Designing a minibinder against a PIN family toxin

The starting design was a 63-residue minibinder that lay across its target with two helices and long loops. The target was a putative PIN family toxin component of a toxin-antitoxin system. All structures and shifts in binding described here were computed, not measured.

Target sequence: MKVTVDTNFLISATQWDYSVAHKLLKKFILSDAKIFITQDILDETAEVLERDFEYSKNEAKNIIEKILLFAKLIEPKQKVEIIKDDPDDNKVIECAIEPSSHYIVTYDGHLLKLKEYKGIKIMKPEGILRSFSH

Starting design: QPSEQALRIVREYFTPGGFRSAKPMTKEQLKAAADRYVARAADRYSAADFPLTEEDFPSADDQ

Folding the sequences together gives this model.
Amino acid sequence: MKVTVDTNFLISATQWDYSVAHKLLKKFILSDAKIFITQDILDETAEVLERDFEYSKNEAKNIIEKILLFAKLIEPKQKVEIIKDDPDDNKVIECAIEPSSHYIVTYDGHLLKLKEYKGIKIMKPEGILRSFSH
Amino acid sequence: QPSEQALRIVREYFTPGGFRSAKPMTKEQLKAAADRYVARAADRYSAADFPLTEEDFPSADDQ
């Protein structure tokens, strides 16, 4: 299974031990799912960790290194402008297209409103976590 | 069946605070950080996307 995750998922999964995102990340890792991210997503994650969680640069770097243990960094070749009022949401779609991810896992309302793009399903962590119960 | 690498990641990092840096954070500090993050992205996310419960902070040590 191939999944693309966004900054919000990474923050929730790494900073809350009992969040739905943390539980889902554990299931992804135990099922050897391929988790895809971009450098732009990592850069945003580090910025949030420093600014909002008040980690030092070195502490934020340490957390990013842990993320790279389970996530694969890719460089999208195709630019997408599907969501005209939010270029950050288009970056998530670009990340999903490149490896042909089966899912985009997100809390972002603009992405969720699409429901699907080019066969890629867009779902909340809770929605995907329920699918593992089959 | 999980790979050896998957089992190692789970053992080492799926412990209380395992993904957080060496910096210990209280429930109040994590709540304040979440509030700051949501305030910056309120047009995309809500506090419901970051539920803070007592289960989010208790020790996960096996009793």

The binder's first helix rested on target K26, I29 and L30, and the following loop set F14 and F19 around target H22 and L25. The second helix ran past target W16, D52 and F53, while the tail reached target Y107 and Y18. Below, changed residues are always the binder's, and the residues they touch are the target's.

1. The first design combined P2->Y, T15->H and F19->N, all in loops. P2 had rested on target L30, T15 had grazed D17, and F19 had nestled among T14, H22, L25, K66 and F70. For this variant, predicted affinity declined sharply, and the starting design remained the current lead. No reliable pose emerged. Losing the phenyl ring was a plausible cause, though the changes could not be separated.

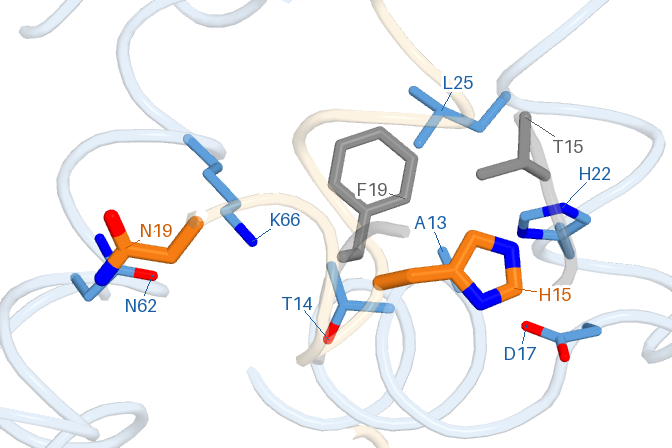
F19->N and T15->H laid onto the earlier pose near target T14, D17, H22, L25 and K66, with old side chains gray, new ones orange and target residues blue. Dashes in these pictures mark polar contacts in a single prediction; the text follows the consensus of the predictions, so the two can differ.

2. Next came V10->F, F14->V and A60->L. V10, in the first helix, had touched target K26 and L30, F14 had covered H22, L25, K26 and I29, and A60 had no lasting partner. Grafting these onto the current lead loosened its predicted grip. The variant could not be placed with confidence, so its contacts offered no explanation.

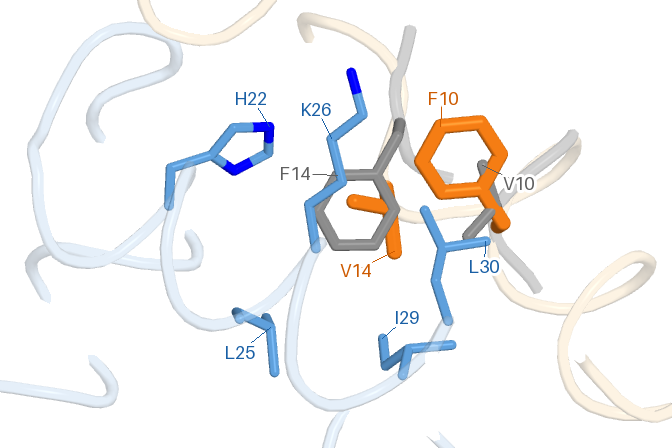
F14->V and V10->F beside target H22, L25, K26, I29 and L30.

3. A34->F enlarged a second-helix residue that lay against target W16. This change strengthened predicted binding and was kept. F34 still met W16, probably offering the indole more nonpolar surface than a methyl group could. Elsewhere, binder R44 gained a salt bridge to target E44, and binder Y45 a hydrogen bond to target D6.

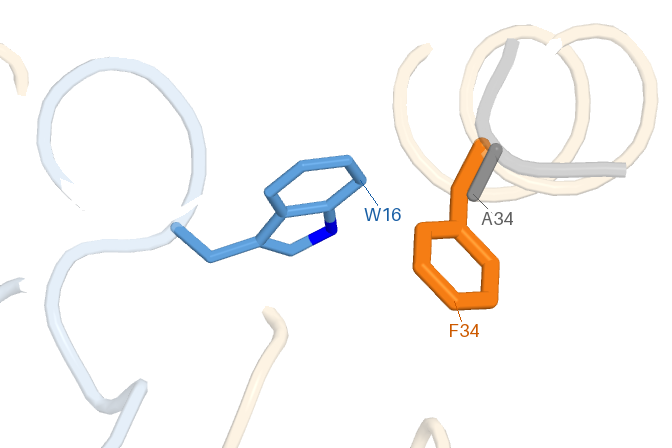
A34->F beside target W16.

4. A33->G, Y45->F and P51->N came together. A33 had touched target F53 from the second helix. In the tail, Y45 had hydrogen-bonded to D6 and lain against N8, Y107 and D108, while P51 had no regular contact. After these changes, the binder showed a predicted gain in affinity, and all three were carried forward. G33 only brushed the target, F45 retained N8 and Y107, and N51 hydrogen-bonded to E126. That new bond may have outweighed the lost contacts.

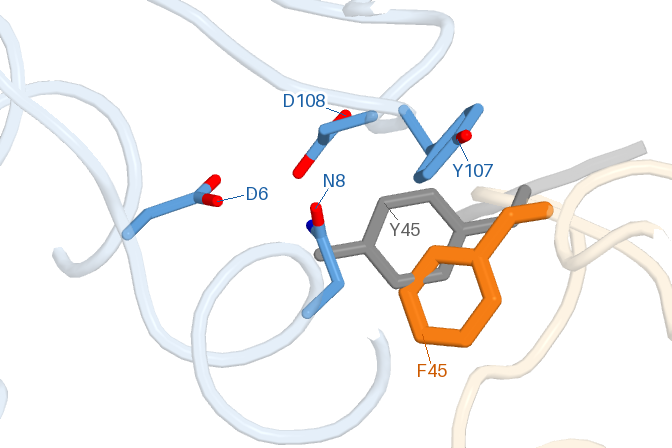
Y45->F among target D6, N8, Y107 and D108.

5. This design joined V10->F, F19->H and Y37->Q. V10 and F19 had their original partners, and Y37, in the second helix, had hydrogen-bonded to the backbone of target N8 while touching I11, V48 and D52. Versus the current lead, the variant was predicted to be much the weaker binder. Its pose was uncertain, but making two aromatic contact sites more polar may have been costly.

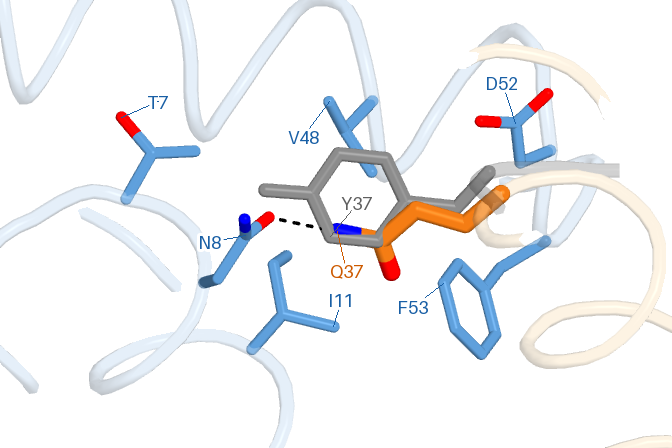
Y37->Q near target N8, I11, V48 and D52.

6. F19->Q alone replaced the ring lying among target T14, H22, L25, K66 and F70. For this variant, computed affinity declined. Q19 found no stable contact, and binder G17 lost its backbone hydrogen bond to target D17. The patch apparently preferred a hydrophobic ring to a polar amide, consistent with the designs carrying asparagine or histidine there.

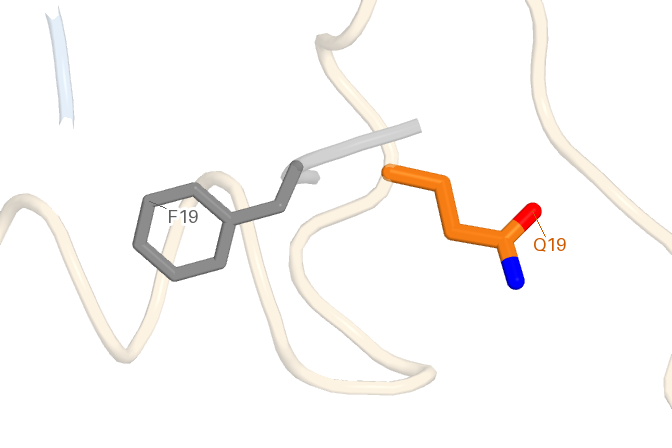
F19->Q with the old binder laid onto the new pose, and no target residue near enough to draw.

7. Q1->M, G33->A and N51->G followed. Q1 had skimmed target D32, G33 had skimmed D52 and F53, and N51 had bonded to E126. Adding these to the current lead greatly loosened its modelled grip. M1 remained marginal and A33 regained F53, but G51 had no partner. The missing hydrogen bond or a floppier tail could have contributed, as could the restored methyl at position 33.

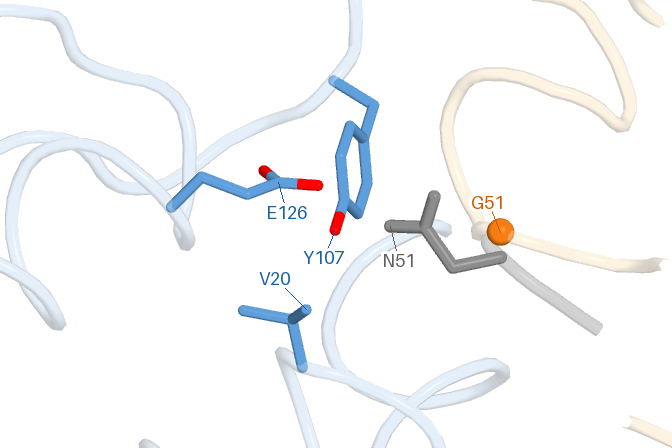
N51->G near target V20, Y107 and E126.

8. Y13->F, R20->T and F50->Y were combined. Y13 had lain on target K66 and L69, R20 had touched Q15 and formed a salt bridge with D17, and F50 had met N8, S12 and Y107. Together, the changes weakened predicted binding. Both rings kept their partners, and Y50 added a hydrogen bond to the N8 backbone. The short, neutral T20 hardly reached the target, making the lost salt bridge a likely contributor.

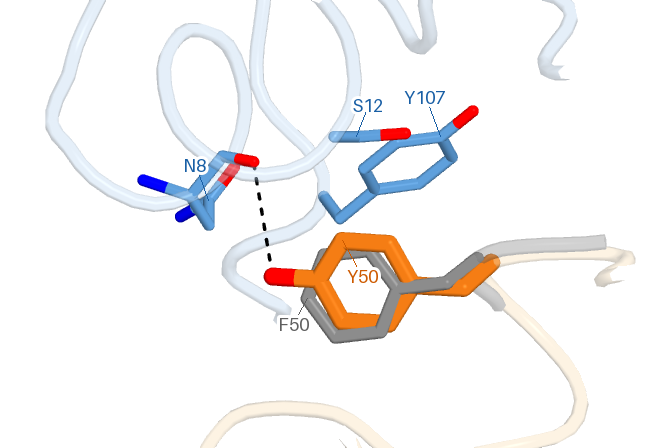
F50->Y beside target N8, S12 and Y107.

9. V10->T put a hydroxyl on the side chain facing target K26 and L30. After this change, predicted affinity was about level with the current lead, which stayed in place. T10 kept both contacts, presumably because threonine shares valine's branched shape.

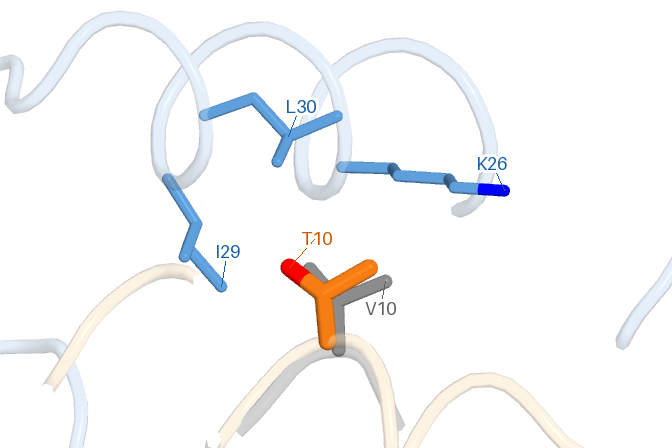
V10->T beside target K26, I29 and L30.

10. Y37->N shortened the residue spanning target N8, I11, V48 and D52. Versus the current lead, this was expected to be a far weaker binder. N37 still hydrogen-bonded to N8 and touched D52, but no longer reached I11 or V48. A hydrogen bond apparently could not stand in for the ring's hydrophobic packing.

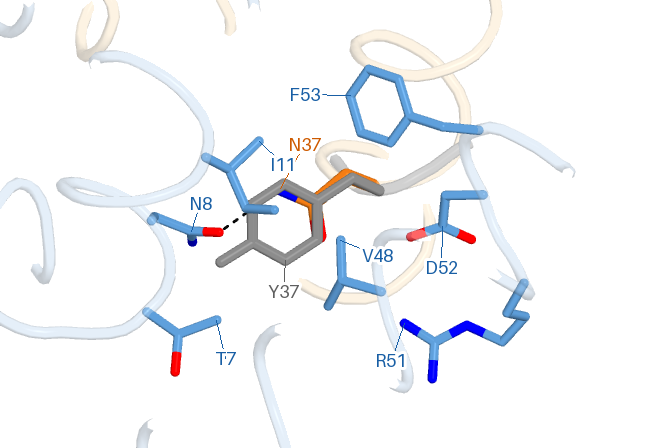
Y37->N among target N8, I11, V48 and D52.

11. L30->W enlarged a second-helix residue that touched target W16 and F53. For this variant, predicted affinity fell. W30 met Q15, F53 and Y55 but left W16, and binder F34 lost target I11 and S12. The bulky indole may have disturbed the seating of the helix.

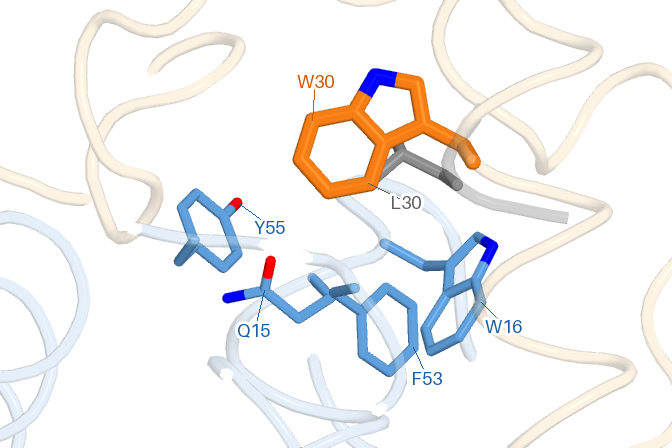
L30->W among target Q15, W16, F53 and Y55.

12. I9->L, Y37->R and D49->E came next. I9 had touched target I29, Y37 had occupied its site by N8, and D49 had met Y107 and paired with K124. Grafting these onto the current lead loosened its predicted grip severely. L9 added L69, but E49 lost the salt bridge. R37 bonded to N8 yet lost I11 and D52 and sat near target R51, where like charges probably repelled.

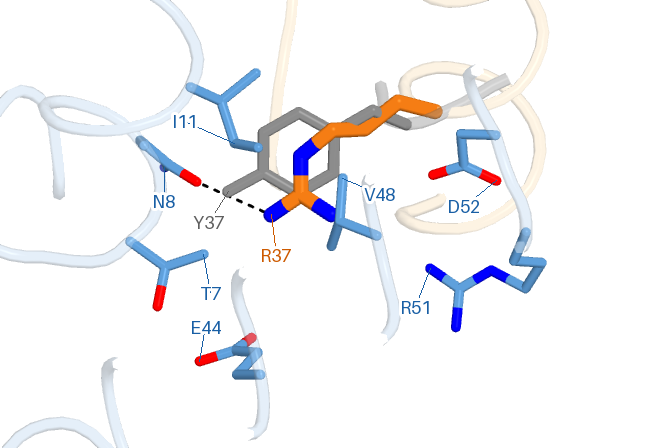
Y37->R near target N8, I11, V48, R51 and D52.

13. This design carried I9->M, L30->F and F57->L. I9 had contacted target I29, L30 had contacted W16 and F53, and F57 had grazed target Y18 and K23. These changes weakened computed binding. M9 added L69 and F70, and L57 reached W16. However, F30 lost W16 and binder F34 lost target S12 and Q15, again suggesting that a ring fitted poorly at position 30.

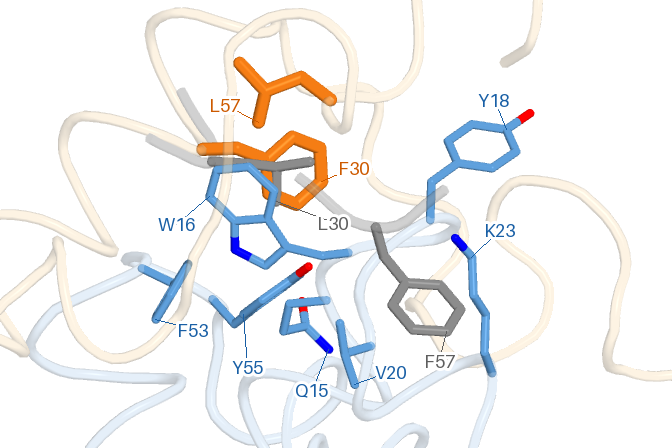
L30->F and F57->L near target W16, Y18, K23 and F53.

14. M25->L, N51->G and E54->D altered the loops. M25 had rested on target Y55, N51 had bonded to E126, and binder E54 had brushed Y18. Afterward, the binder showed a large predicted loss in affinity. L25 added F53, but G51 and D54 held no contacts, and binder K23 lost target E54, Y55 and E59. Both designs with G51 thus fared badly, although neither isolated it.

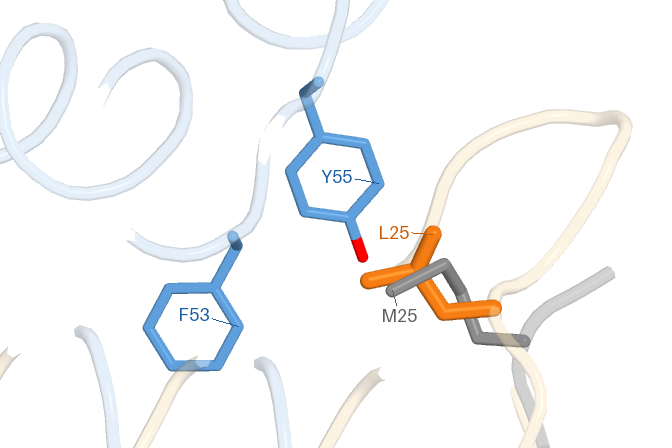
M25->L beside target F53 and Y55.

15. R20->Y, L30->A and L52->Y were tried together. R20 had paired with target D17, L30 had touched W16 and F53, and L52 had leaned on W16. Versus the current lead, the variant was modelled as much the weaker binder. Y20 made hydrogen bonds to Q15 and K66 but lacked the salt bridge, A30 lost F53, and Y52 came away from the target. Any of these losses might have mattered.

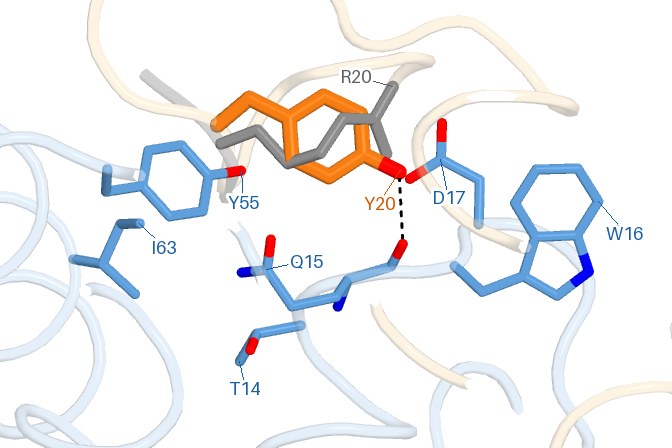
R20->Y near target T14, Q15, W16 and D17.

16. A22->F, D56->N and S59->D changed three loop residues with no consistent target contact. For this variant, predicted affinity improved, and all three were kept. F22 lay against Y55, E59, N62 and I63, N56 grazed Y18, and binder D59 formed salt bridges with target K23 and K27. New packing and complementary charge were both plausible reasons.

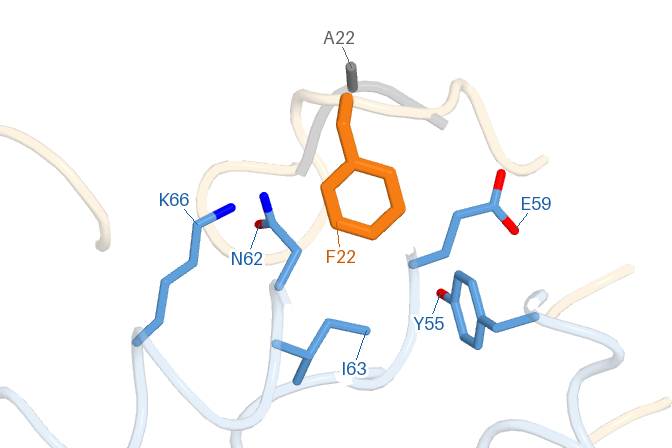
A22->F among target Y55, E59, N62, I63 and K66.

Design 16 was the best overall, with a confidently modelled interface and far better predicted binding than the start. It carried A22->F, A33->G, A34->F, Y45->F, P51->N, D56->N and S59->D.

Final design: QPSEQALRIVREYFTPGGFRSFKPMTKEQLKAGFDRYVARAADRFSAADFNLTEENFPDADDQ

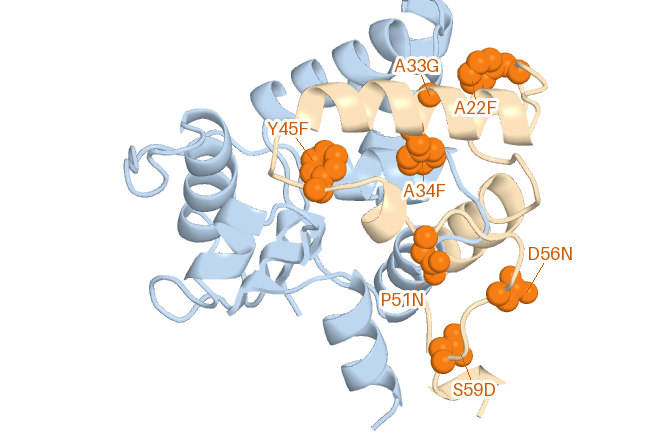
The final complex, with the target pale blue, the binder pale orange and side chains that differ from the start as orange spheres.

The predictions favored an interface carried by aromatic side chains. Single changes gave the clearest support for binder F19 by target H22 and F70, F34 against W16, and Y37 across N8, I11 and V48. Leucine suited position 30 best among the residues tried, and position 10 accepted valine or threonine.

Less certainly, combined changes favored a ring at binder position 22 and matched polar partners: R20 with target D17, N51 with target E126, and D59 with target K23 and K27. The predictions argued against polar replacements at 19, short or positively charged side chains at 37, bulky rings at 30 and, tentatively, glycine at 51.